# Swaps in a nanobody against a bacterial nucleotide modification associated domain

The nanobody covered a largely helical surface of a bacterial nucleotide modification associated domain-containing protein. Charged side chains lined this surface, interspersed with greasy patches of isoleucine and valine. All structures and effects on binding described here came from computational prediction, not measurement.

Target sequence: MMNKADKHKIICEELNKIYKVKNHDYGDSFGETYKKLGIISAVTRITDKVNRLQSLCIKDALVDESIKDTLIDLANYSIMTLIELEEEK

Starting nanobody: QVQLQESGGGLVQAGGSLRLSCAASGNTSYIFFMGWYRQAPGKERELVASITDAGSPIYADSVKGRFTISRDNAKNTVYLQMNSLKPEDTAVYYCAAAEPNRIILNVSDPKNWNYWGQGTQVTVSS

Backbone model:
């Protein structure tokens, strides 16, 4: 059975693969919008995902695949924001 | 739209070794997990080993220390080195592959795998 550190590592690898596939298919629209509007564009996308999580948590005890999808997006938006902050240097 | 082709199966004496190969072809750029399942007669298909495109392996407890999974992304090929083989390792071995998805940690669930090979027989005689 994997420990939590190993699970964290595999999840990070999955997040990176999801990111690469989306960039291959759609290009870097996040980065392009960030260059035009700055960090507010990233915060807006993050805020939308947090609002969606809050809405999903009001639902009954049933596990919703939408929570997982929203967390994946939120995680990658956070990492993509770190990339844009580094590139502003 | 991904095809998987296994090779390397056969008959081997207990204590011996075999190396399985599985080449992926088609639209392989989306593959994240590759791995091996096996199915003995009268038993359900079970995970043997899996590996991510970054090289992170996961093994079933029954094969830890005896089997090694590896992957060559340039050739879209996964390998299973099977050492110290036992008669209970006798099974049809299936190559499988999965695309990036909603964070798959349960690689032991066959439903999480998108593509399957035809299988290769491994028989370990006592």
């Amino acid at each position: 059975m994997m420990n939590k550190a190993d699970k964290h590592k595999i999840i990070c690898e999955e997040l990176n693969k999801i990111y690469k596939v989306k960039n291959h298919d759609y290009g870097d629209s996040f980065g392009e919008t960030y260059k035009k509007l700055g960090i507010i564009s990233a915060v807006t996308r993050i805020t939308d995902k947090v609002n969606r999580l809050q809405s999903l948590c009001i639902k009954d005890a049933l596990v919703d695949e939408s929570i997982k999808d929203t967390l994946i997006d939120l995680a990658n938006y956070s990492i993509m924001t770190l990339i844009e902050l580094e590139e502003e240097k | 739209q991904v095809q998987l082709q296994e090779s390397g199966g056969g008959l081997v004496q207990a204590g011996g070794s075999l190396r399985l190969s599985c080449a992926a072809s088609g639209n392989t750029s989306y593959i994240f997990f590759m791995g091996w399942y096996r199915q003995a007669p009268g038993k359900e298909r079970e995970l043997v080993a899996s590996i991510t495109d970054a090289g992170s392996p996961i093994y079933a407890d029954s094969v830890k220390g005896r089997f090694t999974i590896s992957r060559d992304n340039a050739k879209n090929t996964v390998y299973l080195q099977m050492n110290s083989l036992k008669p209970e390792d006798t099974a049809v071995y299936y190559c499988a592959a999965a695309e990036p998805n909603r964070i798959i940690l349960n690689v032991s669930d066959p439903k999480n795998w998108n593509y399957w090979g035809q299988g290769t027989q491994v028989t370990v005689s006592s």

Residues are numbered sequentially along each chain, not by an antibody scheme. All swaps were in the nanobody's binding loops, CDR1 to CDR3. Each variant was built on the best design so far, called the template, and compared with it.

At the start, CDR1 lay along the target's Glu13, Glu14, Lys17, Val21 and Asp25. CDR2 made polar contacts with the target's Glu13 and Lys17, while CDR3 covered its Ile10, Ile11 and Glu14 and reached Lys68, Asp69 and Ile72.

## F33I and D53G

Relative to the template, F33I with D53G weakened the predicted interaction. In CDR1, Phe33 had only grazed the target, and isoleucine made no lasting contact. In CDR2, glycine removed Asp53's salt bridge to the target's Lys17, a plausible cost. Leu105 in CDR3 also lost the target's Ile10 and Ile11.

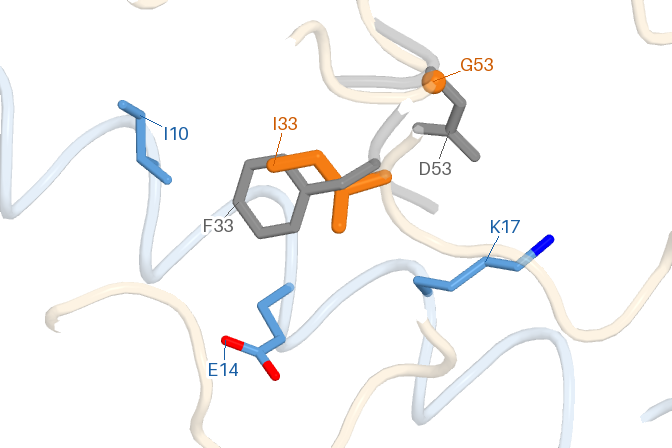
Close-up of D53G and F33I near the target's Ile10, Glu14 and Lys17, with old side chains gray, new ones orange and target residues blue. Throughout, dashed lines are the polar contacts of just the one model drawn; some don't hold up in repeat predictions, and the text doesn't count them.

## F32Y and I104Q

Applied to the template, F32Y with I104Q strongly disfavored predicted binding. Phe32 had rested against the target's Glu13, Glu14 and Lys17, and the backbone of Ile104 had hydrogen-bonded to Glu14. Both swaps added polarity, but the variant could not be placed reliably, leaving the cause unclear.

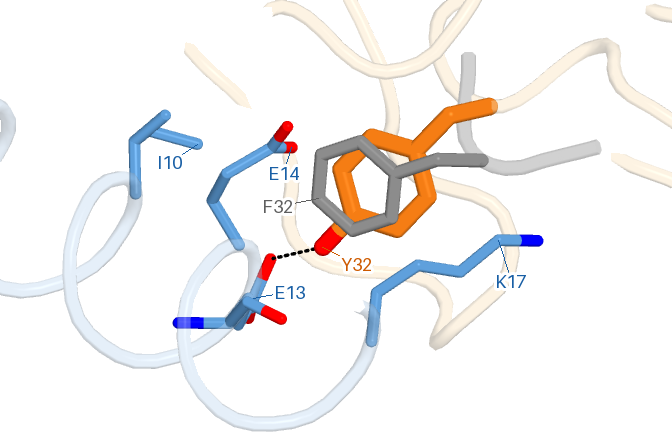
F32Y beside the target's Ile10, Glu13, Glu14 and Lys17.

## D53G and S56N

With D53G and S56N, predicted binding deteriorated sharply, and no dependable complex emerged. Asp53 had paired with the target's Lys17, and Ser56 had hydrogen-bonded to its Glu13. Removing one charge and enlarging the serine may have disturbed both CDR2 anchors together.

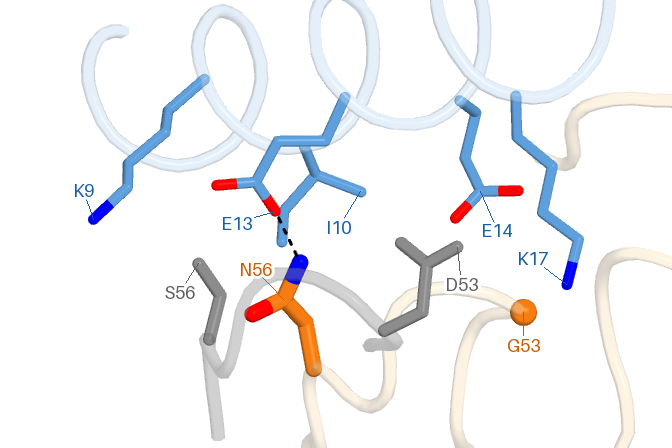
S56N and D53G near the target's Glu13 and Lys17.

## S29V and I103L

In the S29V, I103L variant, the modelled bond with the target was stronger than in the template. Val29 kept serine's backbone hydrogen bond to the target's Lys17 and added contact with His24, suggesting that a nonpolar group suited this spot. Ile103 had nestled among the target's Ile11, Glu14, Leu15 and Ile72, whereas leucine merely brushed Glu14 in this model, offering no explanation for the gain. Both swaps were carried forward.

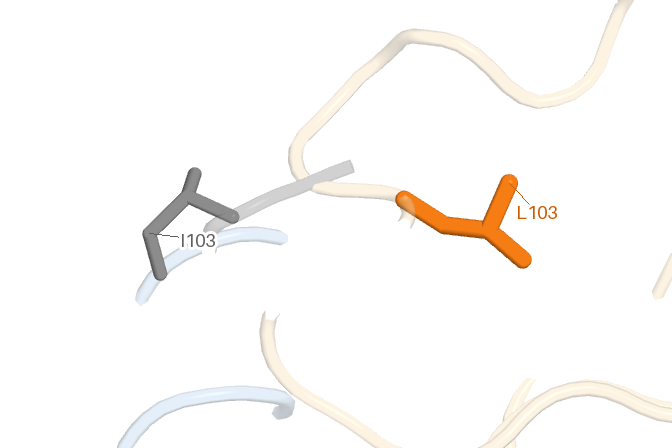
I103L, with the old binder laid onto the new pose and no target residue near enough to draw.

## S56T, P100V and N101G

The variant with S56T, P100V and N101G was predicted to bind about as tightly as the template, which was retained. Thr56 kept the hydrogen bond to the target's Glu13 and also met Ile10. Val100 added the target's Glu14 to proline's contacts with Lys17 and Ile18, and Gly101 preserved a backbone bond to Glu14. Losses in CDR1, including Val29's contact with the target's His24, may have offset these additions.

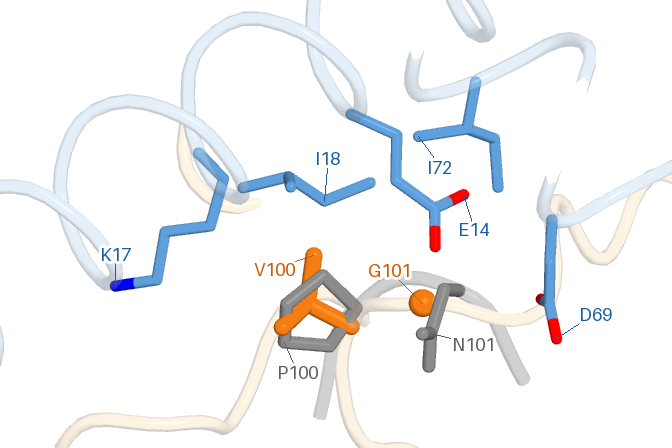
P100V and N101G near the target's Glu14, Lys17 and Ile18.

## F32R and E99L

F32R with E99L made the predicted interaction far weaker, and the binder's position became uncertain. Glu99 had made no regular target contact. Arginine might seem suited to the target's Glu13 and Glu14, but it replaced Phe32's flat ring and put a positive charge near the target's Lys17.

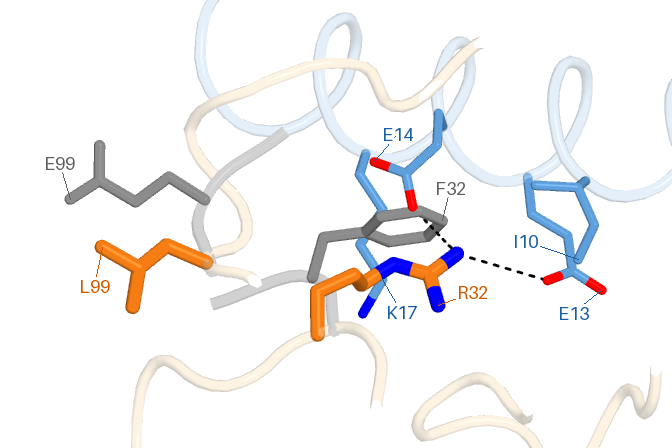
F32R and E99L near the target's Glu13, Glu14 and Lys17.

## T52S and P100K

T52S with P100K heavily disfavored computed binding, leaving no trustworthy pose. Serine retained the hydroxyl with which Thr52 had bonded to the target's Glu13. The harsher change was probably lysine, which introduced a positive charge where Pro100 had lain against the target's Lys17 and Ile18.

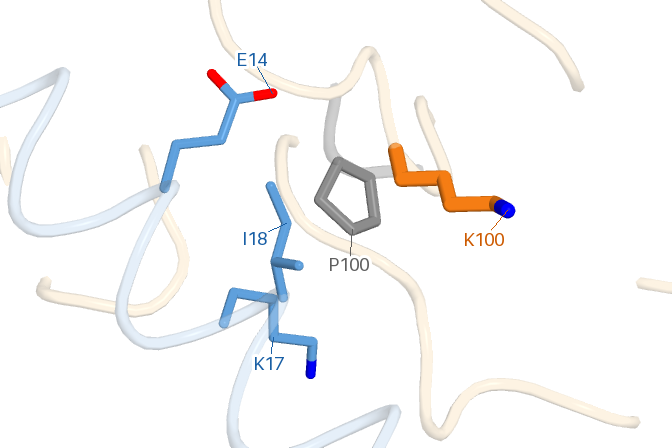
P100K laid onto the earlier design's pose, beside the target's Glu14, Lys17 and Ile18.

## V29Y and S108G

With V29Y and S108G, predicted binding improved over the template. Tyr29 kept the backbone bond to the target's Lys17 and covered Val21 as well as His24. Position 108 made no persistent contact before or after, so the broad ring was the likelier contributor, although it was not tested alone. Both swaps entered the template.

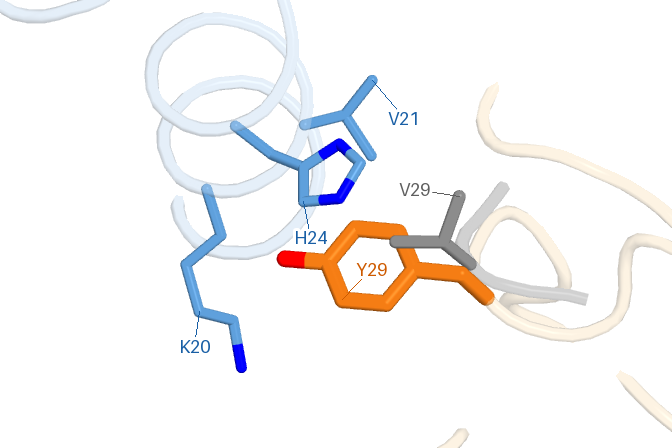
V29Y beside the target's Lys20, Val21 and His24.

## I31D and T52R

In the I31D, T52R variant, the predicted bond was far weaker, and no reliable arrangement was found. Ile31 had been only lightly touching the target's Lys17, while Thr52 hydrogen-bonded to its Glu13. The new charges looked complementary, but arginine may have been too long, or aspartate may have unsettled CDR1.

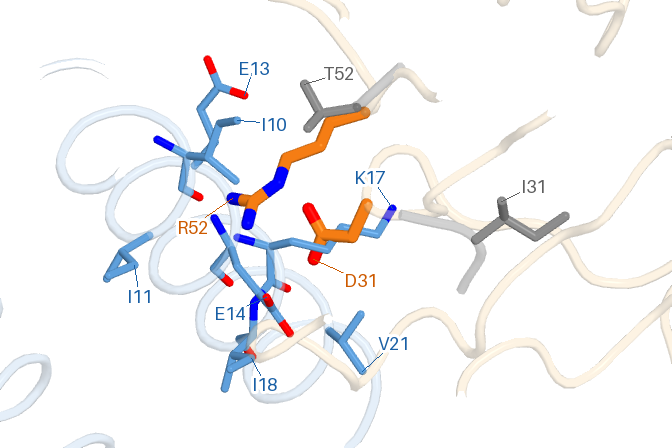
T52R and I31D laid onto the earlier design's pose, near the target's Glu13, Glu14 and Lys17.

## I31T and S56Q

The I31T, S56Q variant was expected to bind much less tightly than the template and had no well-defined pose. Ser56 had sat against the target's Ile10 while bonding to Glu13, a fit that the longer glutamine may have overshot. Ile31's faint contact could explain little, though it may have helped shape its loop.

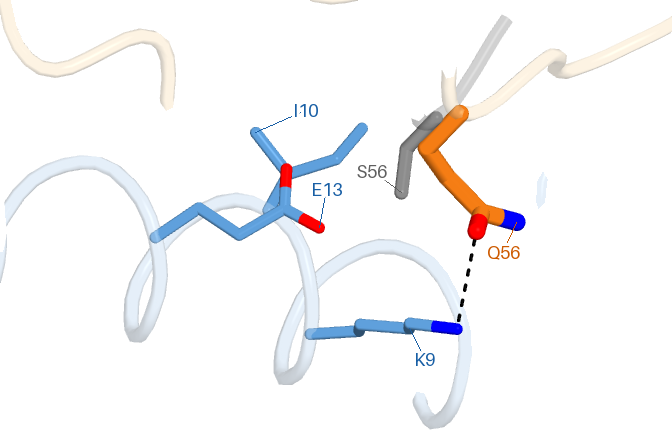
S56Q beside the target's Lys9, Ile10 and Glu13.

## Y29T, F33Y and L103Y

Together, Y29T, F33Y and L103Y weakened the predicted interaction. Thr29 kept its backbone bond but lost the target's Val21 and His24. Position 33 skimmed the target's Ile10 with either ring. In this template, Leu103 lay against the target's Ile11 and Ile72 and made a backbone bond to Glu14, whereas tyrosine only grazed Glu65. Lost nonpolar contact in both loops was a plausible cause.

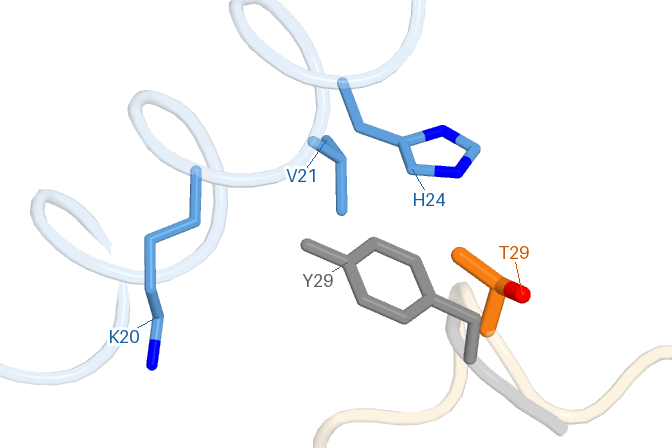
Y29T near the target's Lys20, Val21 and His24.

## Y30N, R102Q and L103F

Applied to the template, Y30N, R102Q and L103F disfavored modelled binding. Asn30 still met the target's Val21 but lacked tyrosine's hydrogen bond to Asp25. Neutral Gln102 gave up arginine's salt bridge to the target's Asp69. Phe103 lay against the target's Glu65 instead of Ile11 and Ile72, suggesting that a ring fitted leucine's place poorly.

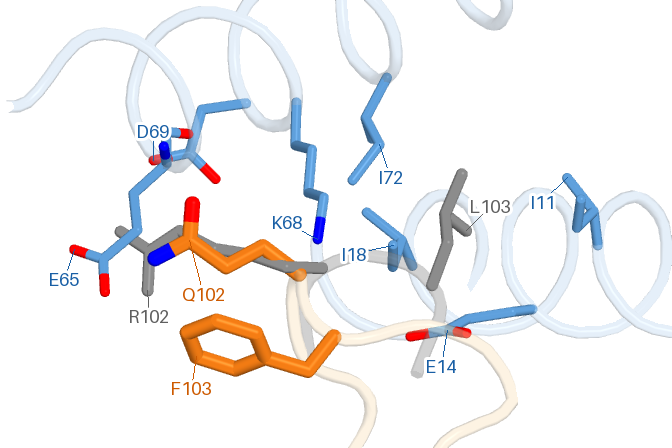
R102Q and L103F near the target's Ile11, Glu65, Asp69 and Ile72.

## S56K and L103V

With S56K and L103V, predicted binding fell steeply, and the complex could not be modelled with confidence. Lysine replaced the compact hydroxyl bonded to the target's Glu13 with a long, charged chain. Valine, shorter than leucine, may also have struggled to span the target's Ile11 and Ile72.

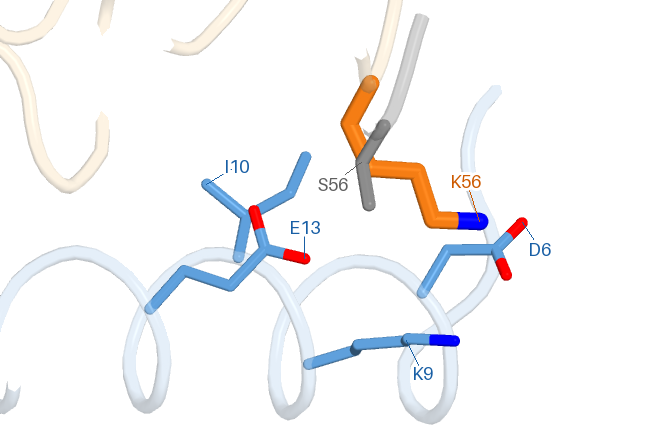
S56K near the target's Asp6, Lys9, Ile10 and Glu13.

## A98M, P100V and N101G

In the variant with A98M, P100V and N101G, the computed bond was stronger than in the template. The swapped positions kept their partners: the target's Glu14, Lys17 and Ile18 for Val100, Glu14 for Gly101's backbone, and none consistently for Met98. Elsewhere, Thr52 gained the target's Ile10, and Asp53 settled against its Lys17. Arg102 lost its salt bridge to the target's Asp69 but gained a backbone bond to Glu14.

A reshaped CDR3 may therefore have seated the binder better. P100V and N101G had earlier brought no gain alongside S56T, so context seemed to matter. All three swaps were carried forward.

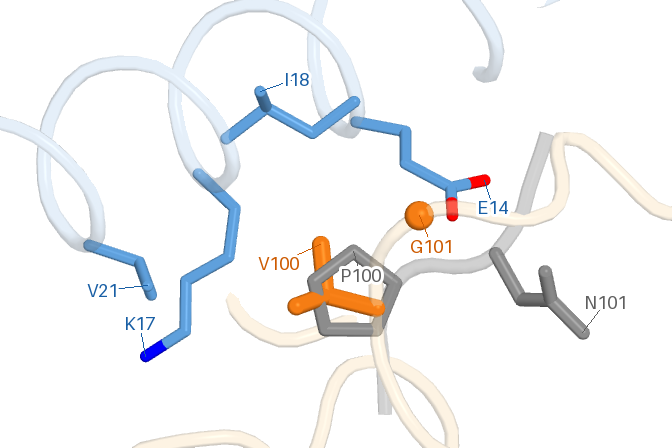
P100V and N101G near the target's Glu14, Lys17, Ile18 and Val21.

## Y30H and L103R

The Y30H, L103R variant was predicted to bind less tightly than the template. His30 kept the target's Val21 but lost the bond to Asp25. Arg103 abandoned the target's Ile11, Glu14 and Ile72 for a salt bridge with Glu65, and Arg102 lost its backbone bonds to Glu14 and Lys68. The new ion pair apparently could not repay these losses.

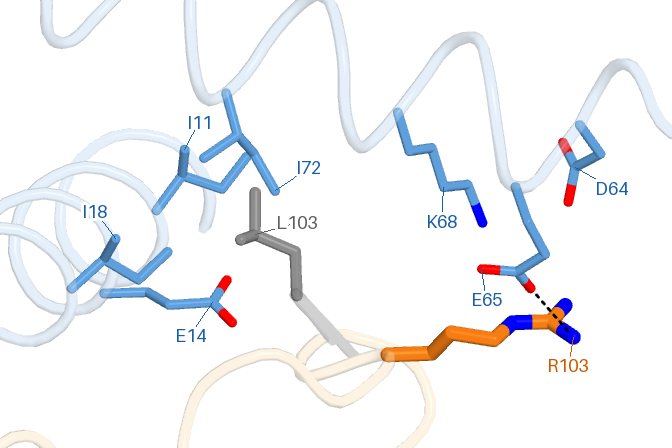
L103R near the target's Ile11, Glu14, Glu65 and Ile72.

## Y30V and L105G

Relative to the template, Y30V with L105G greatly weakened the predicted interaction. Val30 could not hydrogen-bond to the target's Asp25 and only brushed Lys17 and Val21. Glycine lost Leu105's contacts with the target's Lys7, Ile10 and Ile11, probably leaving a greasy patch uncovered.

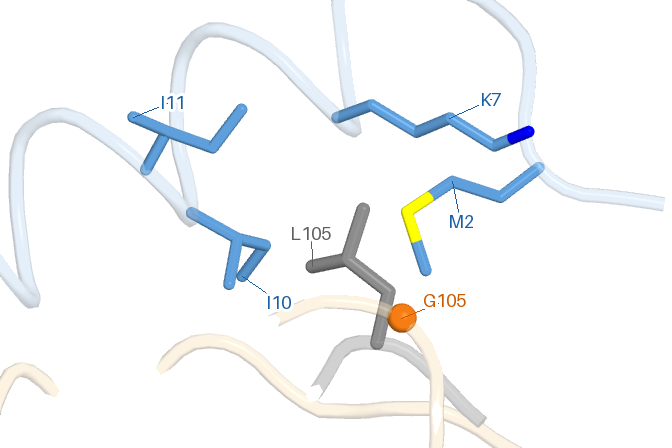
L105G near the target's Met2, Lys7, Ile10 and Ile11.

## D53T, G101T and L103G

D53T, G101T and L103G together strongly disfavored predicted binding. Thr53 lost the salt bridge to the target's Lys17. Thr101 and Gly103 both lost backbone bonds to its Glu14, and Gly103 retained only a glancing contact with Ile72. Arg102 gained salt bridges to the target's Asp69 and Asp73, which evidently did not compensate.

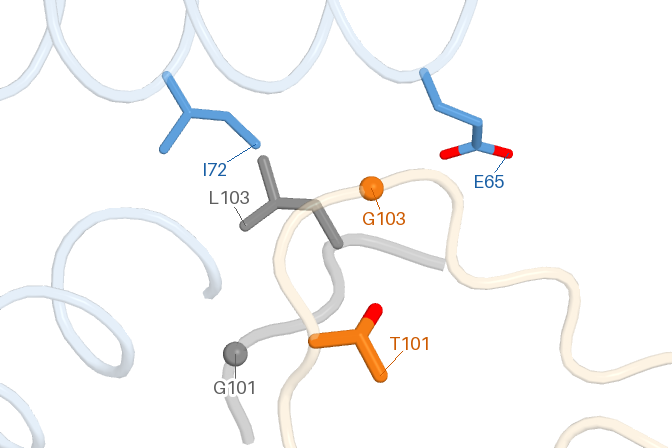
L103G and G101T near the target's Glu65 and Ile72, with the old binder laid onto the new pose.

## T52S, V100P and G101N

With T52S, V100P and G101N, modelled binding deteriorated. Ser52 still bonded to the target's Glu13 but, lacking threonine's methyl group, lost Ile10. The restored Pro100 and Asn101 kept the same partners, yet Arg102 traded its backbone bond to the target's Glu14 for a salt bridge with Glu65. Met98 remained, so it was not enough to preserve the predicted advantage against these swaps.

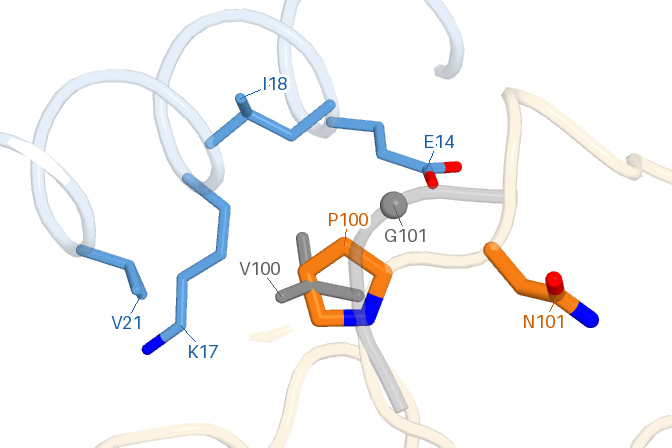
V100P and G101N near the target's Glu14, Lys17, Ile18 and Val21.

## F32Y and S56T

In the F32Y, S56T variant, the predicted bond was far weaker than in the template. Tyr32 kept phenylalanine's contacts and added hydrogen bonds to the target's backbone at Ile10 and Glu14. Thr56 kept the bond to the target's Glu13 and gained Ile10, which Thr52 lost. These contacts did not explain so large a drop. Burying tyrosine's hydroxyl may have been costly, since F32Y had also accompanied an earlier steep decline, whereas S56T had appeared in a neutral variant.

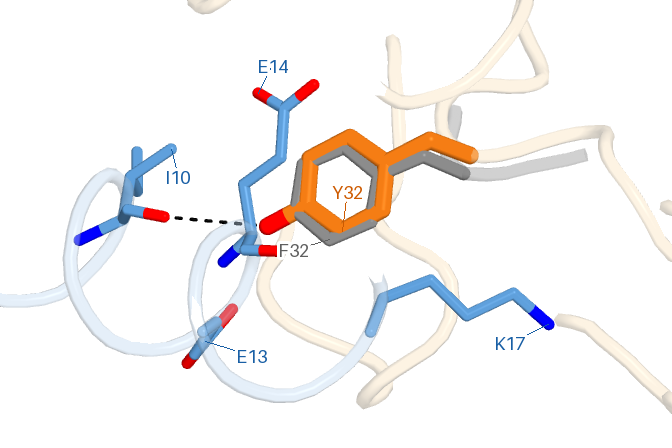
F32Y beside the target's Ile10, Glu13, Glu14 and Lys17.

## The resulting design

The best design carried S29Y, A98M, P100V, N101G, I103L and S108G. It was predicted to bind far better than the starting nanobody, with moderate confidence in the modelled interface.

Final sequence: QVQLQESGGGLVQAGGSLRLSCAASGNTYYIFFMGWYRQAPGKERELVASITDAGSPIYADSVKGRFTISRDNAKNTVYLQMNSLKPEDTAVYYCAAMEVGRLILNVGDPKNWNYWGQGTQVTVSS

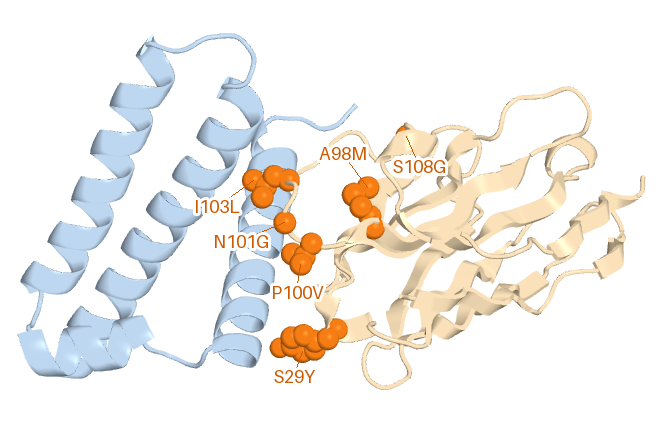
The whole final complex, with the target pale blue, the binder pale orange and side chains that differ from the start as orange spheres.

## What the predictions favored

Because swaps came in groups, each preference was an inference. In CDR1, the predictions favored Tyr29 over the target's Val21 and His24, Tyr30 reaching its Asp25, and the unmodified ring of Phe32 against its Glu13, Glu14 and Lys17. In CDR2, they favored small hydroxyl side chains, Thr52 and Ser56, at the target's Glu13, and an acidic Asp53 opposite its Lys17.

In CDR3, the favored arrangement placed Val100 against the target's Lys17 and Ile18 and let the backbone of positions 101 to 103 bond to its Glu14. Aliphatic Leu103 and Leu105 covered the target's Ile10, Ile11 and Ile72.

The predictions argued against long side chains at binder positions 52 and 56, polar ones at 31 and 32, and lysine at 100. They also disfavored rings, charge or shortening at 103, and smaller residues at 30 and 105. New salt bridges to the target's Glu65, Asp69 or Asp73 never made up for losing the nonpolar contacts and backbone bonds around its Glu14.